# Design review: a minibinder against a Bacteroidales glycosyltransferase

A single tryptophan sits at one end of this site on a glycosyltransferase family 2 protein from Bacteroidales. Near it, a largely nonpolar target strand runs between two helices, and a 93-residue minibinder is modelled across that surface. None of these binders has been made or tested, so all structures and binding effects are predictions.

Target sequence: MTNNTTSSPHLSTKKVAIVILNWNGAKLMEEFLPSVIAYSPAERAEVVVADNGSTDNSIALLQEKFPSVRIIRLDKNYGFAEGYNQALKQLDNEYTVLLNSDVEVTPGWLDAPLAALEADTHTAPAQP

Starting binder: MSSERRRRPLVVMVKVKDGRMLIDIIYNPGAPFDIEAIIRERRELLASILRSRGREPGPISLRELPFPGPFKRLVLEVPLTAEERRRLRRRRQ

Backbone model:
């Protein structure tokens, strides 16, 4: 089963993918994912969980309680760095936010970071 | 609730611009993050991305850039080779 089947014209138009790498973290996602969904601007960002080969009930939890979340299922646990890299290969959003699975966010949490990146990401010592 | 200690986001973004590949780390220094471990993990991520594109990791620089408010912005950066820039531009076009 996959929620990532498809031909939706809006998948390529979301500016930001907020990517959470998960391994056996169903309890963490149940506690922390609600704030990420509630306080991320759905017009501009999609929430993605990259599942790093979990053996707990992570996939069932996502499908049952968080149906708005896109799931990328990796075929094994690649570890932290390569797990994110594998997920990034399947995404073409302009920006990818790599968020830990145990982070609660607050209203507006993405506003300043995204504004900074849109203005100039690395070469602007005098940018406003 | 334990969620109070974790309200401060950690944002890591990957971007390619003008022949450079970078990872931005935007974090609240007042929150209880192990920032040294996070930097190390993101160096590993950048190295993994470079290897998947056919390049051995070279020197990765770490710099602080301006960011408003209570947050800090760190950038891990490595220049792409001419070949890597050509490959990446073809994929983005």
């Amino acid at each position: 089963m996959t929620n990532n089947t498809t031909s939706s014209p809006h998948l390529s138009t979301k500016k930001v993918a907020i990517v959470i790498l998960n391994w056996n973290g169903a309890k963490l996602m149940e506690e922390f994912l609600p704030s990420v969904i509630a306080y991320s601007p759905a017009e501009r960002a999609e929430v993605v969980v990259a599942d790093n080969g979990s053996t707990d009930n992570s996939i069932a939890l996502l499908q049952e309680k968080f149906p708005s979340v896109r799931i990328i299922r990796l075929d094994k646990n690649y570890g932290f760095a390569e797990g994110y890299n594998q997920a990034l290969k399947q995404l073409d959003n302009e920006y990818t936010v790599l968020l830990n699975s145990d982070v609660e966010v607050t209203p507006g949490w993405l506003d300043a970071p995204l504004a900074a990146l849109e203005a100039d990401t690395h070469t602007a010592p005098a940018q406003p | 609730m334990s969620s109070e200690r974790r309200r401060r986001p950690l944002v890591v973004m990957v971007k390619v611009k003008d022949g450079r590949m970078l990872i931005d780390i935007i974090y609240n220094p007042g929150a209880p993050f192990d920032i040294e471990a996070i930097i190390r993990e993101r160096r590993e991520l950048l190295a993994s991305i470079l290897r998947s594109r056919g390049r051995e990791p070279g020197p990765i620089s770490l710099r602080e850039l301006p960011f408003p408010g209570p947050f800090k912005r760190l950038v891990l950066e490595v220049p792409l080779t001419a070949e890597e820039r050509r490959r990446l531009r073809r994929r983005r076009q």

The binder's first strand pairs with the target's through a backbone hydrogen bond from binder V12 to target L98. The binder's sheet faces the target helix carrying W109, P113 and L117, while its first helix lies along target F80 to N85.

## Variant 1: L65F

Binder L65, in the third strand, only grazes target H122. With phenylalanine there, predicted binding is unchanged, and the starting design stays. The ring finds no steady target contact, so the extra bulk seems to go unused.

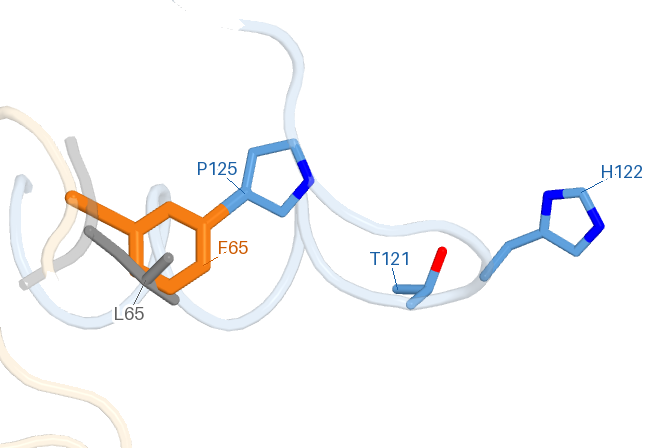
L65F near target T121, H122 and P125, with the old side chain gray, the new one orange and target residues blue. In every panel, a dashed line is a polar contact in that particular model; the text goes by what most predictions agree on, which may be fewer bonds.

## Variant 2: R6N, V11K, E41M

Binder loop residue R6 rests on target F32, first-strand V11 on target W109 and P113, and first-helix E41 on target F80. Together the swaps are predicted to diminish binding and are dropped. The variant cannot be placed reliably on the target, so its contacts are unknown. Burying a lysine against tryptophan and proline is a plausible cause, though that swap is not isolated.

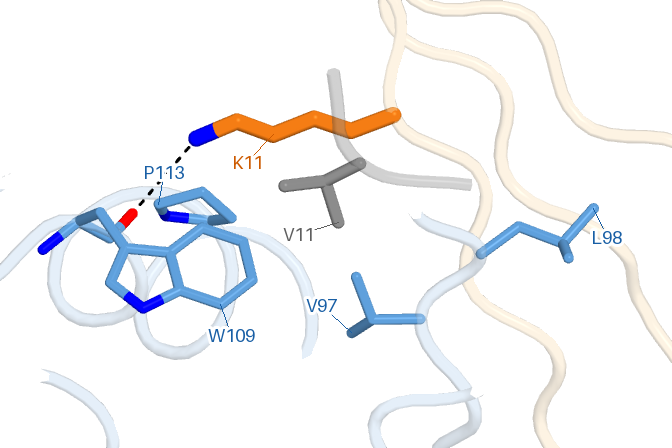
V11K with target V97, L98, W109 and P113.

## Variant 3: K15H

In the binder's first strand, K15 lies against target Y95. Predicted affinity increases greatly with histidine, making this the best design so far. H15 keeps the Y95 contact and adds target L117. A compact, mostly neutral ring probably suits these aromatic and aliphatic neighbours better than a flexible, charged lysine.

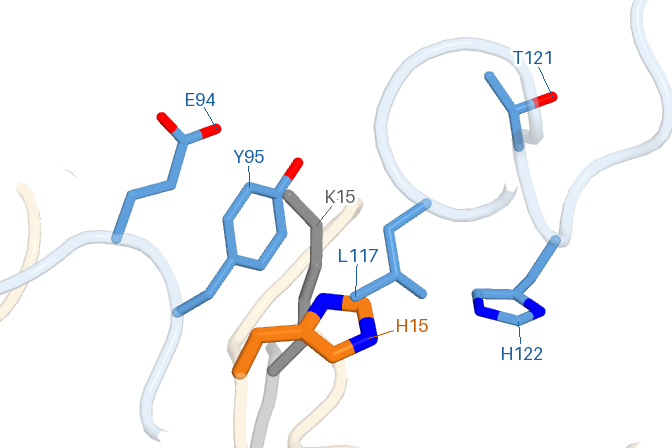
K15H with target E94, Y95, L117 and H122.

## Variant 4: M13I, R42Y

Binder M13, in the first strand, contacts target V97, P113, L114 and L117, while first-helix R42 just brushes target F80. Predicted binding is improved, and both swaps carry forward. The binder shifts, with I13 against target Y95, V97 and L117 and Y42 against target L98. Isoleucine favors strands and tyrosine can cover nonpolar surface, so either or both may contribute.

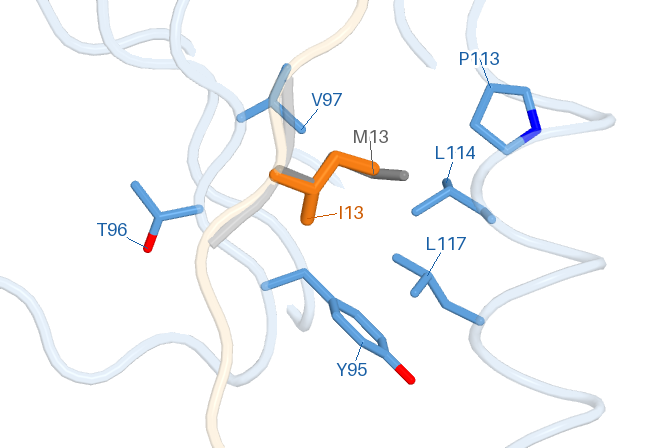
M13I among target Y95, V97, P113, L114 and L117.

## Variant 5: E44Q, R92E, Q93E

Binder E44, in the first helix, skims target A81. In the binder's tail, R92 skims target D92 and Q93 has no steady partner. The set is predicted to be neutral and is not kept. Q44 remains marginal, neither new glutamate engages the target, and binder Y42 loses target L98. The swapped positions appear peripheral in this design.

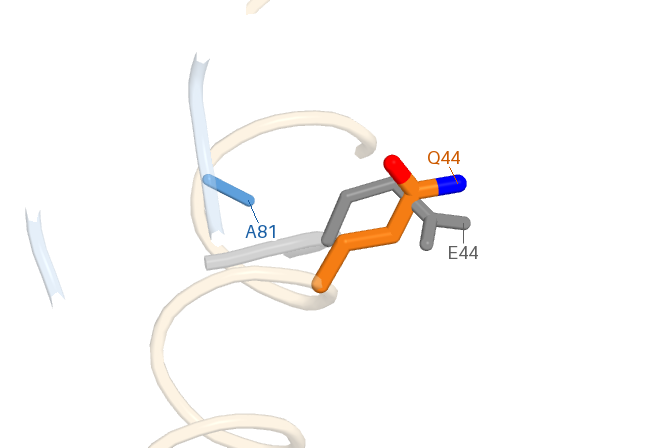
E44Q beside target A81.

## Variant 6: E41I, R73M, R91K

Binder E41 rests on target F80, fourth-strand R73 forms a salt bridge with target D120, and second-helix R91 grazes target D92. Predicted affinity holds level, so the best design so far stands.

I41 still covers F80, and K91 lightly touches target K89, L91 and D92. Target H122 gains packing from binder M73, L22 and L65 and a hydrogen bond from binder D24. These may offset losing the salt bridge and the contact between binder I13 and target V97.

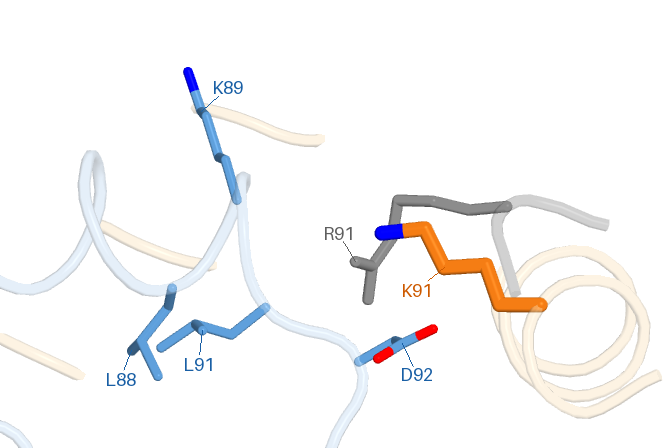
R91K near target L88, K89, L91 and D92.

## Variant 7: V12F, S48L, I49T

Binder V12 meets target L98 through both backbone pairing and packing. In the binder's first helix, S48 hydrogen-bonds to target E82 and N85, and I49 contacts target N85 and L88. This variant is expected to be a much weaker binder and is discarded.

The binder shifts: F12 faces target V97, L110, P113 and L117, while binder V11 takes over the L98 pairing and leaves target W109 and P113. This suggests that the strand slips by one residue, perhaps to house the larger ring. Binder L48 contacts target A81 and E82 without serine's hydrogen bonds, although T49 makes one to N85. The helix swaps may share the blame.

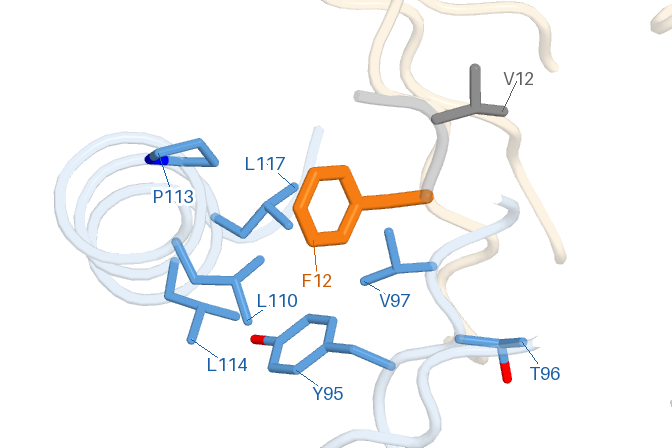
V12F with target V97, L110, P113 and L117.

## Variant 8: R6W, R92K

In the best design so far, binder R6 lies against target D102, and R92 brushes target D92. The swaps leave predicted binding unchanged and are not adopted. W6 settles on target E104, while K92 keeps the same faint contact. The loop seems merely to trade one surface partner for another.

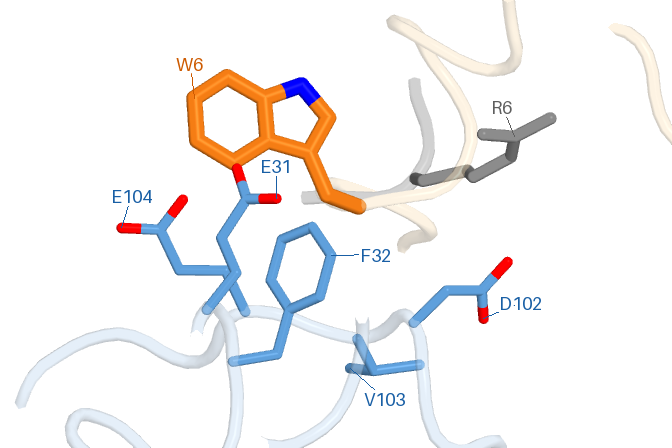
R6W near target F32, D102 and E104.

## Variant 9: R7Y, R91W

Binder loop residue R7 has no steady target contact, and R91 only grazes target D92. The aromatic pair is predicted to be neutral and is left behind. Y7 skims target E104 and W91 finds no lasting partner, though binder R53 gains a hydrogen bond to target N85. Neither ring appears to bury enough surface to matter.

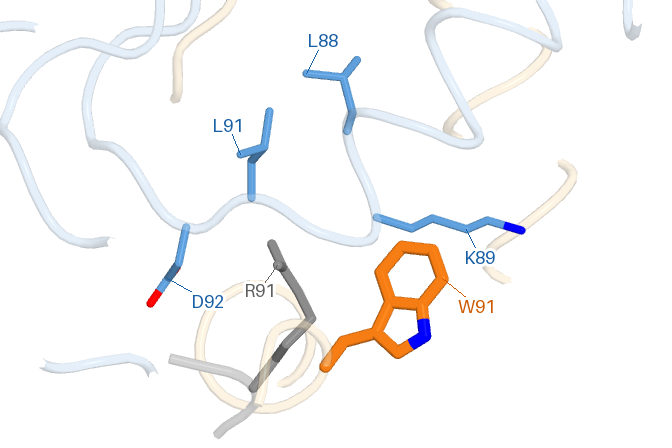
R91W with target L88, K89, L91 and D92.

## Variant 10: R7S, K17R

Binder R7 is still unengaged, while K17, at the end of the first strand, rests on target D120. Predicted affinity stays about the same, and neither swap is retained. S7 brushes target E104, and R17 forms a salt bridge with D120 and contacts target T121. An exposed ion pair may add little, and binder S48 also loses a hydrogen bond to target N85.

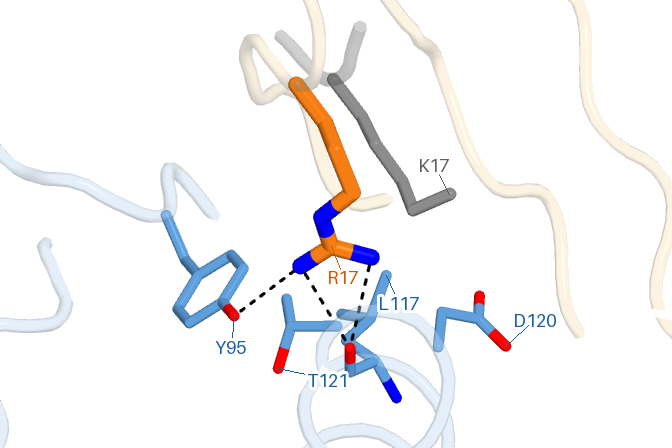
K17R with target Y95, L117, D120 and T121.

## Variant 11: P9L, P32G, R53I

Binder loop prolines P9 and P32 and first-helix R53 all lack steady target contacts. The combination is predicted to boost binding and becomes the best design so far.

L9 now lies against target W109, while G32 and I53 remain unengaged. Binder R91 gains a hydrogen bond to target N85, and both R91 and R92 settle on target K89. Covering the tryptophan with leucine is an attractive explanation, but the other swaps could help indirectly by adjusting the fold.

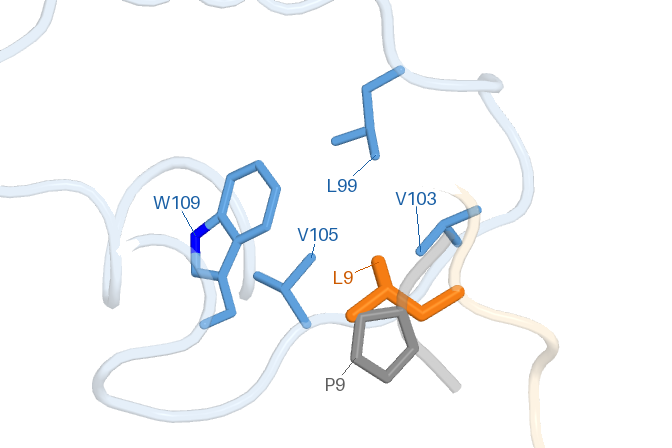
P9L with target L99, V103, V105 and W109.

## Variant 12: E41G

Glycine removes the side chain that binder E41 lays against target F80. Predicted binding is unchanged, and glutamate stays. G41 hardly reaches F80, while binder R6 picks up target E104. The packing at binder position 41 therefore looks dispensable.

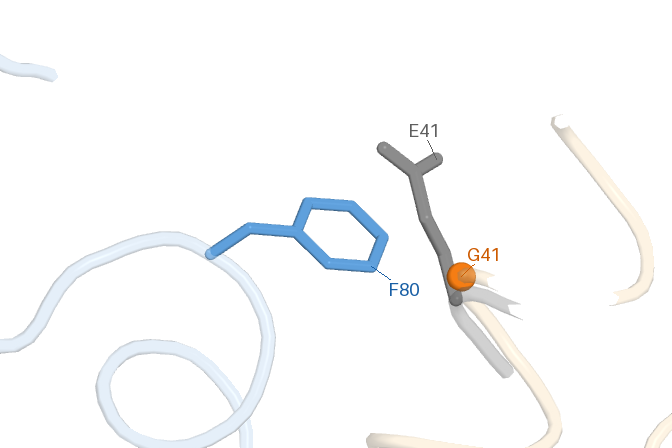
E41G beside target F80.

## Variant 13: R7E, E44L

Binder R7 now forms salt bridges with target E31 and E104 and lies against target F32, while E44 grazes target A81. The swaps are predicted to be neutral and are not kept. E7 loses steady contact, as might be expected beside two acidic residues, and L44 remains marginal. Tolerance of a charge reversal suggests that these loop salt bridges contribute little.

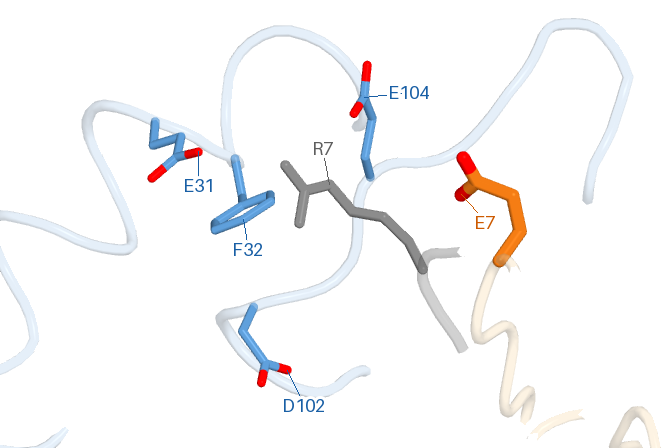
R7E near target E31, F32, D102 and E104.

## Variant 14: E41Q

This swap removes the charge of binder E41, which contacts target F80, while preserving its size. Predicted affinity is essentially unaltered, so the best design so far stands. Q41 also rests on F80. As with glycine, the position seems to have no need for a negative charge.

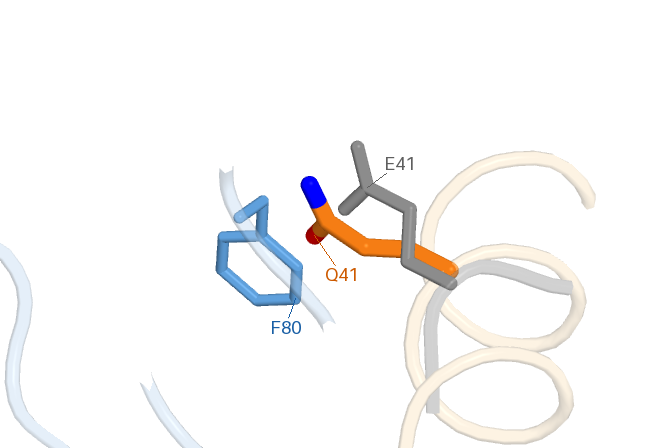
E41Q beside target F80.

## Variant 15: L9P, I13A, H15L

Binder L9 covers target W109, I13 contacts target Y95, V97 and L117, and H15 shares Y95 and L117. Predicted binding is sharply reduced, and the variant is rejected.

P9 leaves the tryptophan, A13 reaches only L117, and binder I49 loses target L88. L15 keeps both of histidine's partners. Lost nonpolar packing at binder positions 9 and 13 is a likely cause, although the three effects cannot be separated.

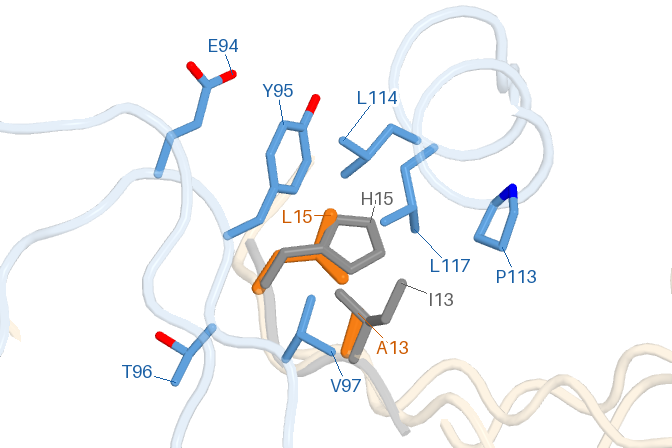
I13A and H15L with target Y95, V97, P113 and L117.

## Variant 16: I26M, L45F, R73L

Binder I26, in the second strand, contacts target P113, and first-helix L45 sits on target A81, Y84 and N85. Binder R73 touches target A116 and forms a salt bridge with target D120. Predicted affinity decreases, so the swaps are dropped.

M26 keeps P113, F45 adds target L88 and L98, and L73 only skims target T121. Binder Y42 loses target L98, D24 loses target L117, and S48 loses its backbone hydrogen bond to target N85. The phenylalanine may crowd its neighbours, though it is not tested alone. New links from binder K17 to target D120, and from binder L22 and D24 to target H122, apparently fail to compensate.

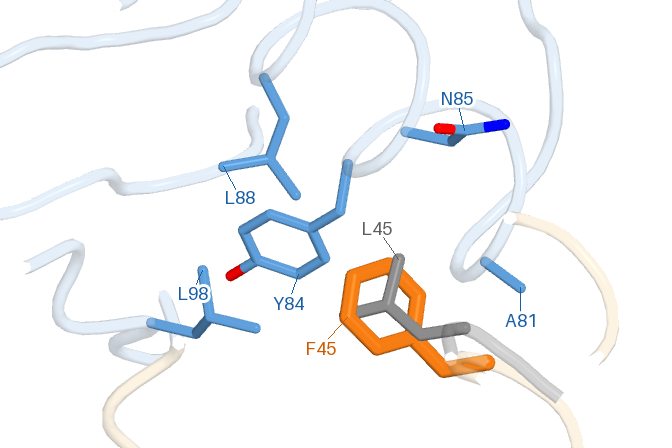
L45F among target A81, Y84, N85, L88 and L98.

## Variant 17: D18T, R92M

Binder D18, in the loop after the first strand, hydrogen-bonds to target T123, and R92 lies against target K89 and D92. The pair is predicted to be strongly deleterious and is discarded.

T18 moves to target E94 and M92 to target L88, while binder M1 gains target F32. Binder I13 loses target V97, and D24 loses target L117. Changes at the edge may thus loosen the central packing, but the contacts do not fully explain so large a loss.

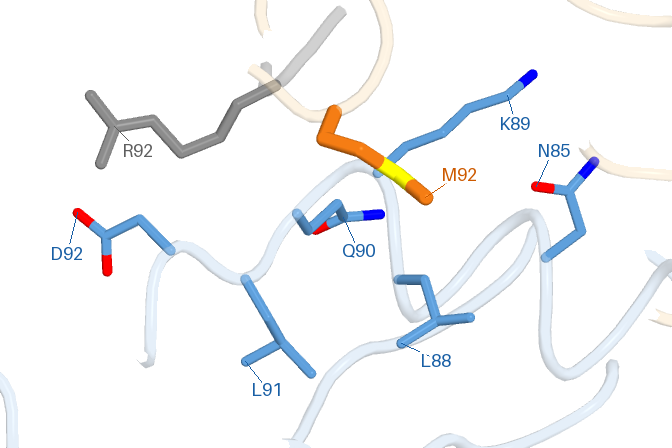
R92M with target N85, L88, K89 and D92.

## Variant 18: D18N

Here binder D18, the hydrogen-bond partner of target T123, becomes an uncharged amide of similar shape. Predicted binding is unchanged, and aspartate is retained. N18 rests on target H122 instead, which suggests that the T123 bond is not essential.

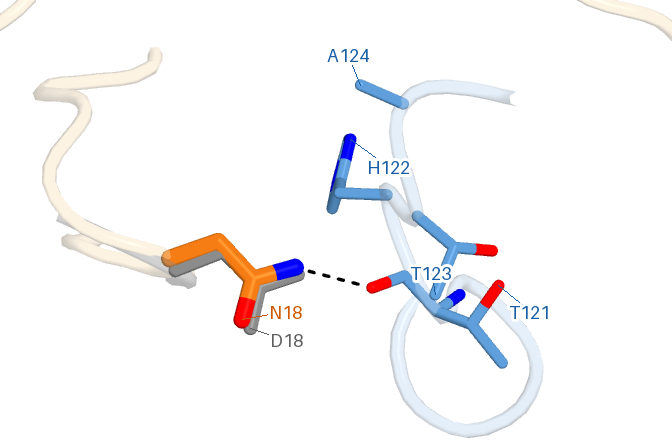
D18N with target T121, H122, T123 and A124.

## Variant 19: D18N, R85K

The same swap of binder D18, which bonds to target T123, joins one at second-helix R85, which has no steady target contact. Together they are predicted to be neutral and are not carried forward. Neither N18 nor K85 holds a lasting contact, again implying that the T123 bond can be spared.

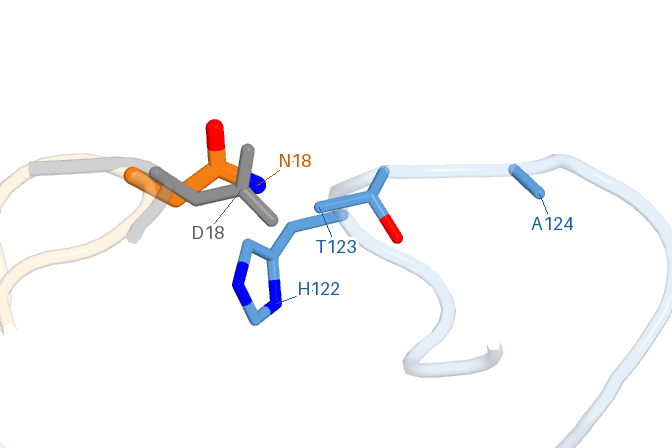
D18N near target H122, T123 and A124.

## The final design and what the target wants

Variant 11 is the best overall. It carries P9L, M13I, K15H, P32G, R42Y and R53I, has a confidently modelled interface, and is expected to be a much stronger binder than the starting design.

Final binder: MSSERRRRLLVVIVHVKDGRMLIDIIYNPGAGFDIEAIIREYRELLASILRSIGREPGPISLRELPFPGPFKRLVLEVPLTAEERRRLRRRRQ

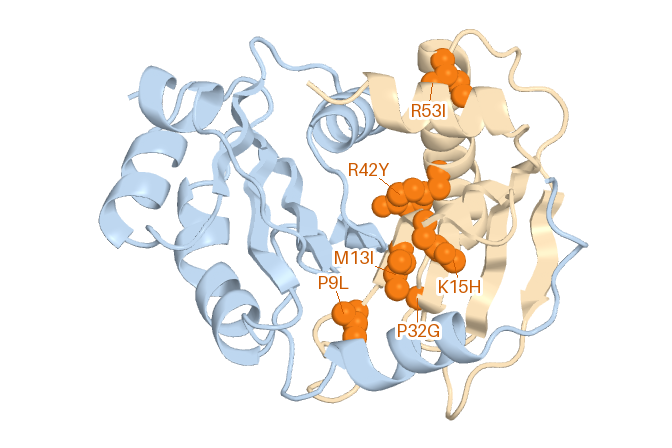
The final complex, with the target pale blue, the binder pale orange and side chains that differ from the start as orange spheres.

The predictions favor a binder that extends the target's sheet, with binder V12 and V14 pairing through their backbones with target L98 and T96. Along that stretch they favor moderate-sized nonpolar side chains: L9 and V11 over target W109, and I13 against target Y95, V97 and L117. Histidine at binder position 15, against target Y95 and L117, is the only predicted gain traced to a single swap.

On the binder's first helix, the favored arrangement has aromatic Y42 over target F80 and L98, aliphatic L45 and I49 along the target helix, and small, polar S48 bonding to target E82 and N85. Binder I26 and F67 provide nonpolar cover for target P113. Swaps at binder positions 6, 7, 41, 44 and 65 bring no predicted gain.

The cautions come from combined swaps and are less certain. The predictions disfavor sets that put charge at binder position 11, add bulk at 12 or 45, strip packing from 9 and 13, or pair T18 with M92. Overall, they favor preserving the strand register and its close nonpolar fit over adding salt bridges at the rim.